# A nanobody against the quinol monooxygenase YgiN

The starting design is a nanobody (VHH) directed at quinol monooxygenase YgiN from Pseudomonadota.

Target sequence: MFVVTVSIEVNAGQVDAFLPLMLQNARASLSSEPGCRQFDVYTNPERPEAVFLFEVYDSAAAFDAHLSSDHFKQFDRVTAEMIASKQVETFTEVQG

Starting nanobody: QVQLVESGGGLVQAGGSLRLSCAVSGRSFNSYAIGWFRQAPGKEREFVATINLILEKTLYADSVKGRFTISRDTAKNMVFLQMNSLKIEDTALYYCAVFSPSYSIGGVSPDDVYYWGQGTQVTVSS

Structure prediction before any mutation:
């Protein structure tokens, strides 16, 4: 398994517009990408502009397919100006 | 708001080398794909090279493979294009570009660019 975590800070006042778009991207990823196993979207009431993603893929190649998908490209293009910062981390499963 | 500042252009003889630099400011650096396009007089902008900063995968135009190398310095928020064995045909205005972390070979086009730099001129003389 290949895990991706994303910590997003959305611009002040734009979270309500951002979240539906993120949820649409999550649903499309789960329905259209055979290698996307999990795509969870989290918020934190104490930090209303913070959005956290927990994503699980079969492999790095499956994550490559996600980044190349039409639904991700559209999501990323539409939301680019709403994001104040974004930090992406990747993890490979320890076998055993 | 991402700002891009290119440097390192200049005049060089054919067979020579140049190193272009792109300083990226504003947003988290490692969340994008960053690359280079170039435009010769009277031509359309063409893709040169990109690095996906999430997966550190690189992609090159066929015309520059083996001669150009794209790299990054995360601590300085910089991306570099090392250009070796330069040809007269490499003469162009070189643009740094920030775009979707998508690195689909078929999808690398000017329409995928979120932010352009101002460009740095590279002139290769015989």
């Amino acid at each position: 398994m290949f895990v991706v975590t994303v910590s997003i800070e959305v611009n002040a006042g734009q979270v309500d517009a951002f979240l539906p778009l993120m949820l649409q991207n999550a649903r499309a990823s789960l329905s259209s990408e055979p290698g996307c196993r999990q795509f969870d979207v989290y918020t934190n009431p104490e930090r209303p502009e913070a959005v956290f993603l927990f994503e699980v893929y079969d492999s790095a190649a499956a994550f490559d397919a996600h980044l190349s998908s039409d639904h991700f490209k559209q999501f990323d293009r539409v939301t680019a100006e709403m994001i104040a910062s974004k930090q992406v981390e990747t993890f490979t499963e320890v076998q055993g | 708001q991402v700002q891009l500042v290119e440097s390192g252009g200049g005049l060089v003889q054919a067979g020579g080398s140049l190193r272009l630099s792109c300083a990226v400011s504003g947003r988290s650096f490692n969340s994008y794909a960053i690359g280079w396009f170039r435009q010769a007089p009277g031509k359309e902008r063409e893709f040169v090279a990109t690095i996906n900063l999430i997966l550190e995968k690189t992609l090159y135009a066929d015309s520059v493979k083996g001669r150009f190398t794209i790299s990054r310095d995360t601590a300085k928020n910089m991306v570099f294009l090392q250009m070796n064995s330069l040809k007269i045909e490499d003469t162009a205005l070189y643009y740094c570009a920030v775009f979707s972390p998508s690195y689909s070979i078929g999808g690398v086009s000017p329409d995928d660019v979120y932010y352009w730099g101002q460009g740095t001129q590279v002139t290769v003389s015989s």

Residues are numbered sequentially along each chain, not by an antibody scheme. All structures and changes in binding described here are predicted rather than measured.

The nanobody meets YgiN with all three binding loops. In CDR1, Ser28 and Ser31 hydrogen-bond to the backbone of target Lys86, on a strand. In CDR2, Ile54 rests against target Phe63 and Val88, Leu55 lies on Phe63 and Asp64, and Lys57 forms a salt bridge with Asp64. CDR3 faces helical residues: Pro101 sits on target Leu67 and Phe72, Ser102 hydrogen-bonds to the Leu67 backbone, and Ser100 and Tyr114 hydrogen-bond to Asp76.

Each step makes replacements in the baseline, the best nanobody so far.

## 1. Positions 57, 101 and 103

Q: What happens with Lys57 to Gly, Pro101 to Arg and Tyr103 to Arg?

A: Predicted affinity is lower, and the baseline stays. The variant cannot be placed reliably on the target. Losing the salt bridge to target Asp64 or the proline's nonpolar contact with Leu67 and Phe72 could each be responsible.

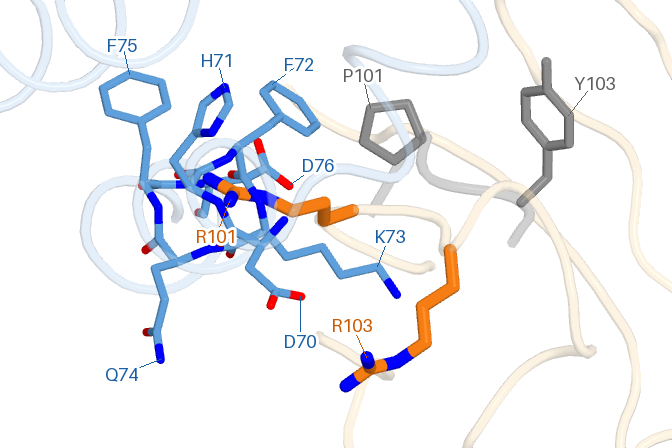
Pro101 to Arg and Tyr103 to Arg, overlaid on the baseline pose near target Phe72, Lys73 and Asp76, with old side chains gray, new ones orange and target residues blue. Dashes in these pictures mark polar contacts in a single prediction; the text counts only contacts that most of the models share.

## 2. Positions 101, 111 and 115

Q: How do Pro101 to Arg, Asp111 to Leu and Tyr115 to Arg fare in CDR3?

A: The variant ranks lower and is dropped, with no dependable pose. Asp111 has no steady target contact in the baseline, and Tyr115 only grazes target Ala80. Arginine may suit the proline's hydrophobic site poorly, but it is not tested alone.

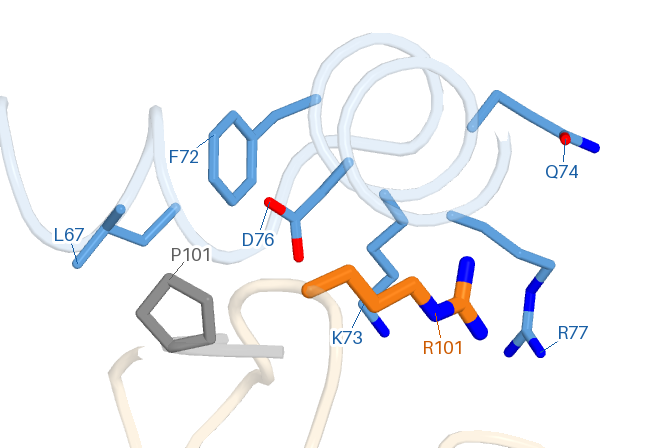
Pro101 to Arg, overlaid on the baseline pose near target Leu67 and Phe72.

## 3. Positions 31 and 111

Q: What about Ser31 to Glu with Asp111 to Tyr?

A: The pair comes out behind in the prediction and is set aside. Its placement is uncertain. Glutamate lacks the hydroxyl that serine offers the backbone of target Lys86, a possible cost that cannot be separated from the effect of Tyr111.

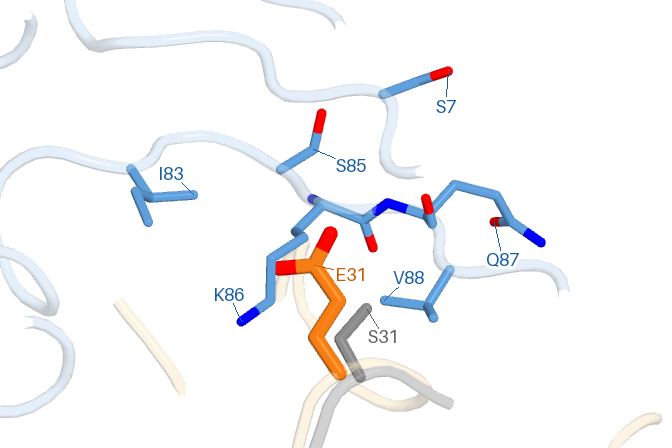
Ser31 to Glu, overlaid on the baseline pose beside target Lys86 and Val88.

## 4. Positions 102 and 104

Q: What follows from Ser102 to Thr and Ser104 to Ile?

A: This design scores below the baseline and is not kept. Ser102 bonds to the backbone of target Leu67 and leans on Lys73, which Ser104 brushes. Branched side chains may crowd this part of CDR3, though no reliable pose confirms it.

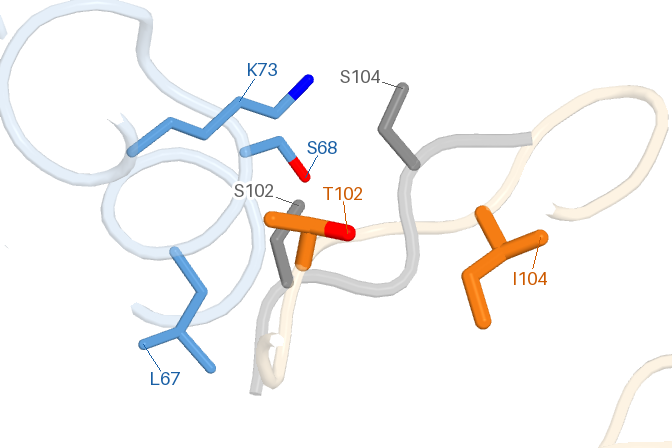
Ser102 to Thr and Ser104 to Ile, with target Leu67, Ser68 and Lys73.

## 5. Positions 54, 55 and 103

Q: How do Ile54 to Val, Leu55 to Tyr and Tyr103 to Phe compare?

A: They rank lower, so the baseline holds. The new contacts are unresolved. Ile54 and Leu55 both lie against target Phe63, and shrinking one while enlarging the other may spoil that fit.

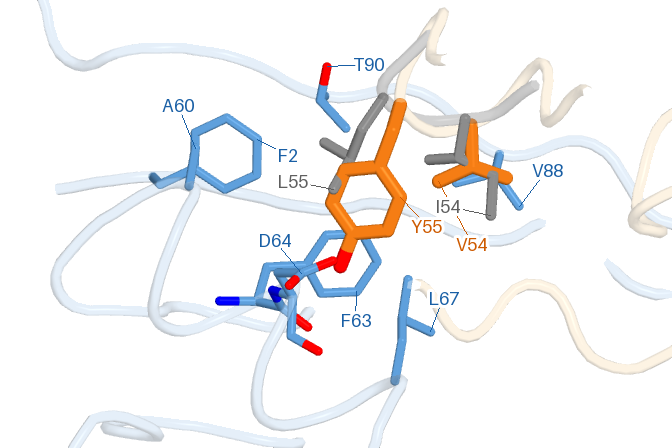
Ile54 to Val and Leu55 to Tyr, around target Phe63, Asp64 and Val88.

## 6. Position 32

Q: What does Tyr32 to Lys do alone?

A: It lowers predicted affinity and is discarded. This CDR1 tyrosine has no lasting target contact in the baseline, and the variant has no trustworthy pose, so contacts do not explain the result.

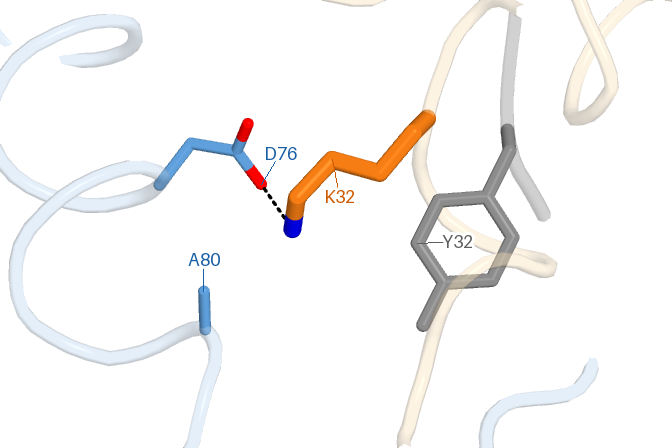
Tyr32 to Lys, with target Asp76 and Ala80.

## 7. Positions 27 and 112

Q: Where do Arg27 to Asn and Asp112 to Tyr leave the design?

A: It falls behind in the prediction, and neither replacement stays. Arg27 in CDR1 only skims target Ala80 and Ile83, while Asp112 in CDR3 makes no steady contact. With the variant's position uncertain, the cause is unclear.

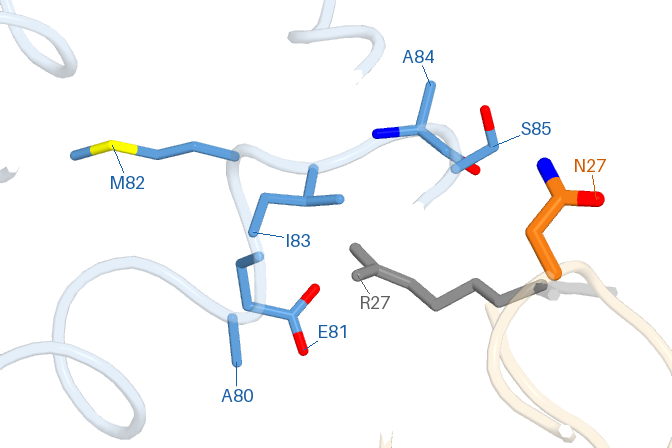
Arg27 to Asn, overlaid on the baseline pose near target Ala80 and Ile83.

## 8. Positions 27, 100 and 107

Q: What is the effect of Arg27 to Tyr, Ser100 to Asp and Gly107 to Pro?

A: Predicted affinity is lower, leaving the baseline unchanged. No convincing pose emerges. Aspartate would put a negative charge where Ser100 hydrogen-bonds to the acidic target Asp76, and proline could restrict CDR3, but neither effect is isolated.

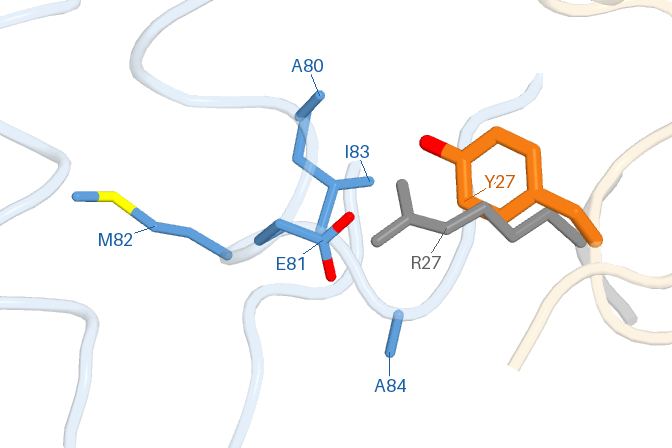
Arg27 to Tyr, overlaid on the baseline pose near target Ala80 and Ile83.

## 9. Positions 102 and 103

Q: What happens with Ser102 to Gly and Tyr103 to Ile?

A: The pair ranks higher and becomes the baseline. Gly102 gives up the serine's bond to target Leu67 and touches the helix only lightly. Where Tyr103 just grazes target Asp64 and Leu67, Ile103 hydrogen-bonds through its backbone to Ser68. Glycine's flexibility may allow that approach, though either replacement could be responsible.

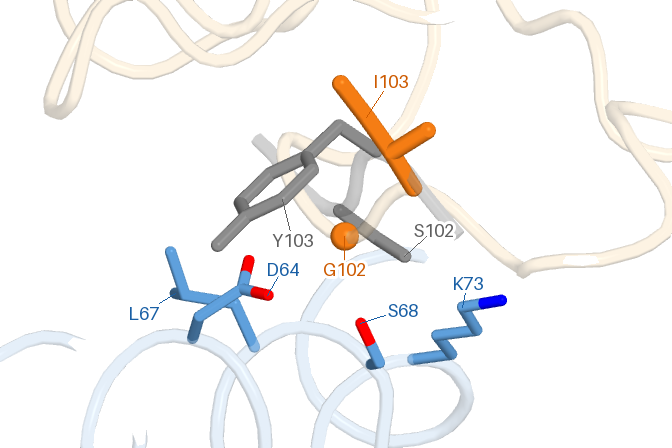
Ser102 to Gly and Tyr103 to Ile, with target Asp64, Leu67, Ser68 and Lys73.

## 10. Positions 28, 99 and 103

Q: How do Ser28 to Asn, Phe99 to Thr and Ile103 to Leu fare?

A: They come out ahead in the prediction, and all are carried forward. Leu103 keeps the backbone bond to target Ser68. Position 28 loses what is by now a faint contact with target Lys86, and position 99 has no steady contact before or after. These contacts leave the gain unexplained.

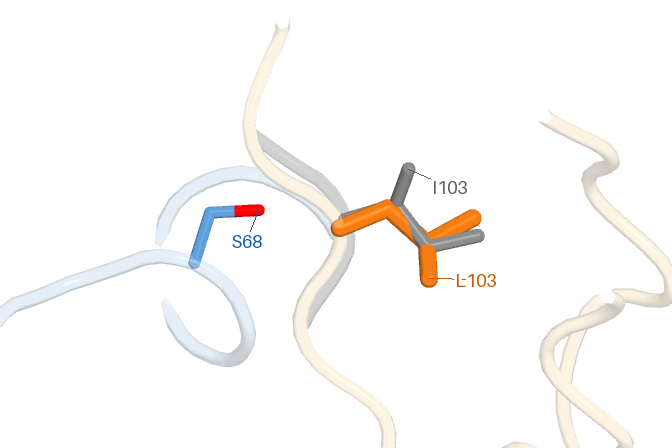
Ile103 to Leu, beside target Ser68.

## 11. Positions 100, 103 and 114

Q: What about Ser100 to Ile, Leu103 to Val and Tyr114 to Glu?

A: The variant scores far below the baseline and is dropped. It has no reliable pose. Tyr114 hydrogen-bonds to target Asp76 and lies against Arg77 and Ala80, so glutamate removes a packing ring and may repel Asp76. Added bulk at position 100, near target Lys73 and Asp76, could also contribute.

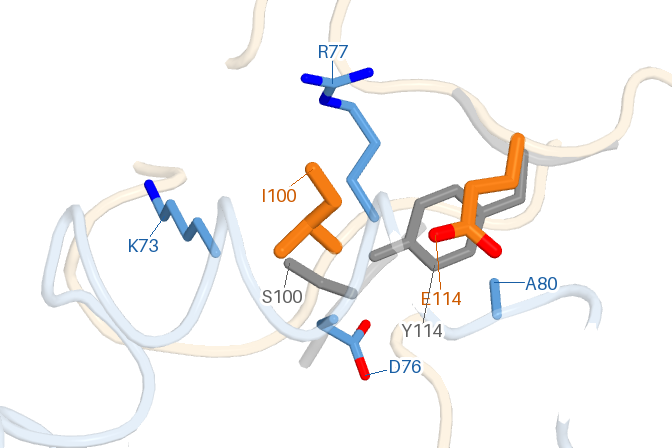
Tyr114 to Glu and Ser100 to Ile, overlaid on the baseline pose by target Lys73, Asp76, Arg77 and Ala80.

## 12. Position 54

Q: What does Ile54 to Val do by itself?

A: Predicted affinity is lower, so isoleucine stays. Ile54 reaches target Phe63, Leu67 and Val88, whereas valine retains only Phe63. One carbon shorter, it apparently fills this hydrophobic patch less well, which may also account for part of step 5.

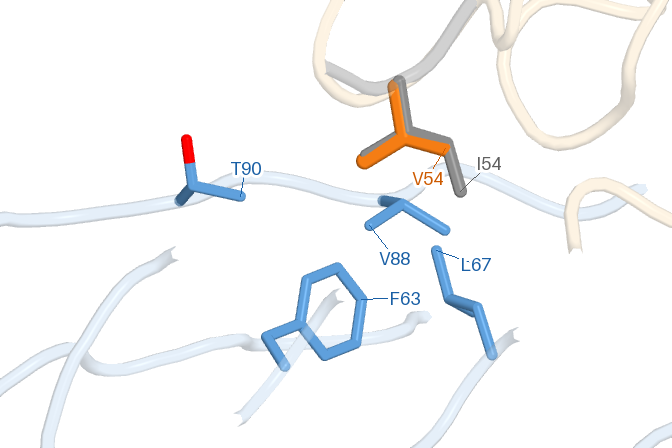
Ile54 to Val, with target Phe63, Leu67 and Val88.

## 13. Position 52

Q: How does Asn52 to Arg in CDR2 compare?

A: Predicted affinity is higher, and Arg52 joins the baseline. Asparagine hardly reaches target Leu67, while arginine lies against it and forms a salt bridge with Asp64. A long nonpolar stem with a positive tip plausibly suits these neighbors. Nearby, the binder's Leu55 gains contact with target Ala60, and its Lys57 stops packing against Asp64.

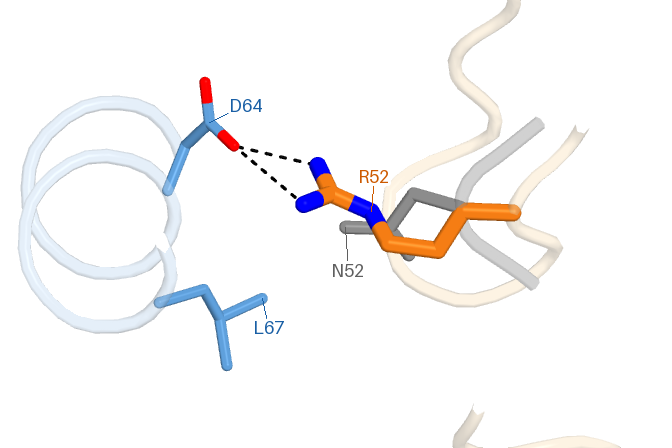
Asn52 to Arg, with target Asp64 and Leu67.

## 14. Position 100

Q: What follows from Ser100 to Leu?

A: The design ranks far lower, and serine is retained. Ser100 lightly touches target Phe72, Lys73 and Asp76, and the leucine variant cannot be placed with confidence. Limited room is a reasonable inference, consistent with the combinations carrying aspartate or isoleucine here.

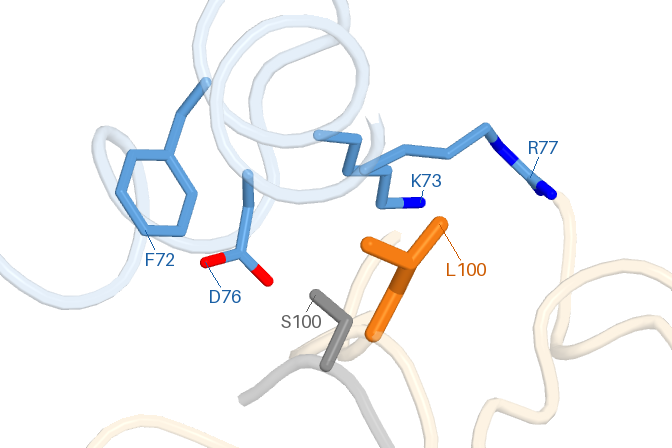
Ser100 to Leu, with target Phe72, Lys73 and Asp76.

## 15. Position 32

Q: What is the effect of Tyr32 to Arg?

A: It comes out far behind in the prediction and is not adopted. Tyr32 now rests on target Lys86, and arginine trades that for a salt bridge with Asp76. The binder's Asn28 gains hydrogen bonds to the target backbone at Ile83 and Lys86, and its Tyr115 bonds to Glu81. However, binder Ser31 loses its packing against target Val88, as does Leu55 against Ala60 and Asp64. The new polar contacts seem not to repay the lost packing.

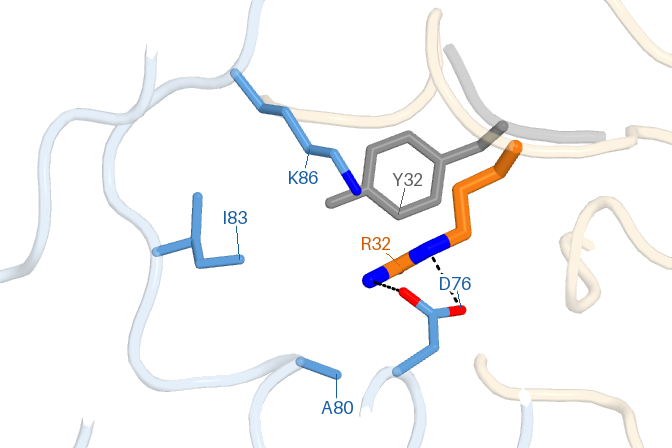
Tyr32 to Arg, with target Asp76, Ile83 and Lys86.

## 16. Position 31

Q: What happens with Ser31 to Asp?

A: The variant scores below the baseline, which keeps serine. Aspartate preserves contact with target Val88 and adds packing and a salt bridge with Lys86. Binder Asn28 gains a backbone bond to Lys86, and Phe29 settles against target Ile83 and Ser85. Meanwhile, binder Leu55 loses packing against target Asp64, and Tyr114 against Ala80. Those losses, or the cost of stripping water from a charge, may outweigh the gains, but the contacts do not settle it.

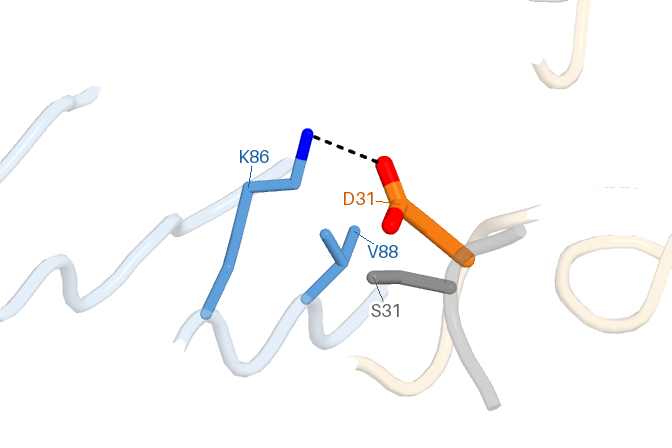
Ser31 to Asp, with target Lys86 and Val88.

## The resulting design

The best design overall comes from step 13: QVQLVESGGGLVQAGGSLRLSCAVSGRNFNSYAIGWFRQAPGKEREFVATIRLILEKTLYADSVKGRFTISRDTAKNMVFLQMNSLKIEDTALYYCAVTSPGLSIGGVSPDDVYYWGQGTQVTVSS

It carries Ser28 to Asn, Asn52 to Arg, Phe99 to Thr, Ser102 to Gly and Tyr103 to Leu. It ranks far higher than the start, and its interface is predicted with moderate confidence.

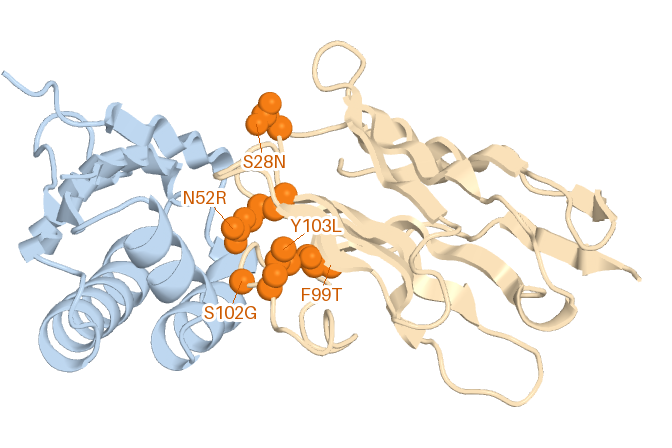
The whole final complex, with the target pale blue, the binder pale orange and side chains that differ from the start as orange spheres.

## What YgiN wants from a binder

The predictions favor hydrophobic CDR2 side chains around target Phe63, with the binder's Ile54 also reaching Val88 and its Leu55 reaching Phe2, Ala60 and Asp64. Beside them, positive Arg52 and Lys57 pair with target Asp64. Single replacements directly support isoleucine at 54 and arginine at 52.

In CDR3, the favored design keeps a small serine at 100 and Pro101 against target Phe72. Gly102 with an aliphatic residue at 103, best seen with leucine, accompanies a backbone bond to target Ser68. Polar contacts extend along the target's helical surface: binder Ser104 bonds to Lys73, Asp112 pairs with Arg77, and Tyr114 bonds to Asp76 while covering Arg77 and Ala80. In CDR1, uncharged Ser31 and Tyr32 rest on target Val88 and Lys86, respectively.

The predictions disfavor bulk at 100, a shorter side chain at 54, positive charge at 32 and negative charge at 31. Arginine at 101 and glutamate at 114 are suspect only from combined replacements. A new salt bridge does not guarantee higher predicted affinity, particularly when packing is lost elsewhere.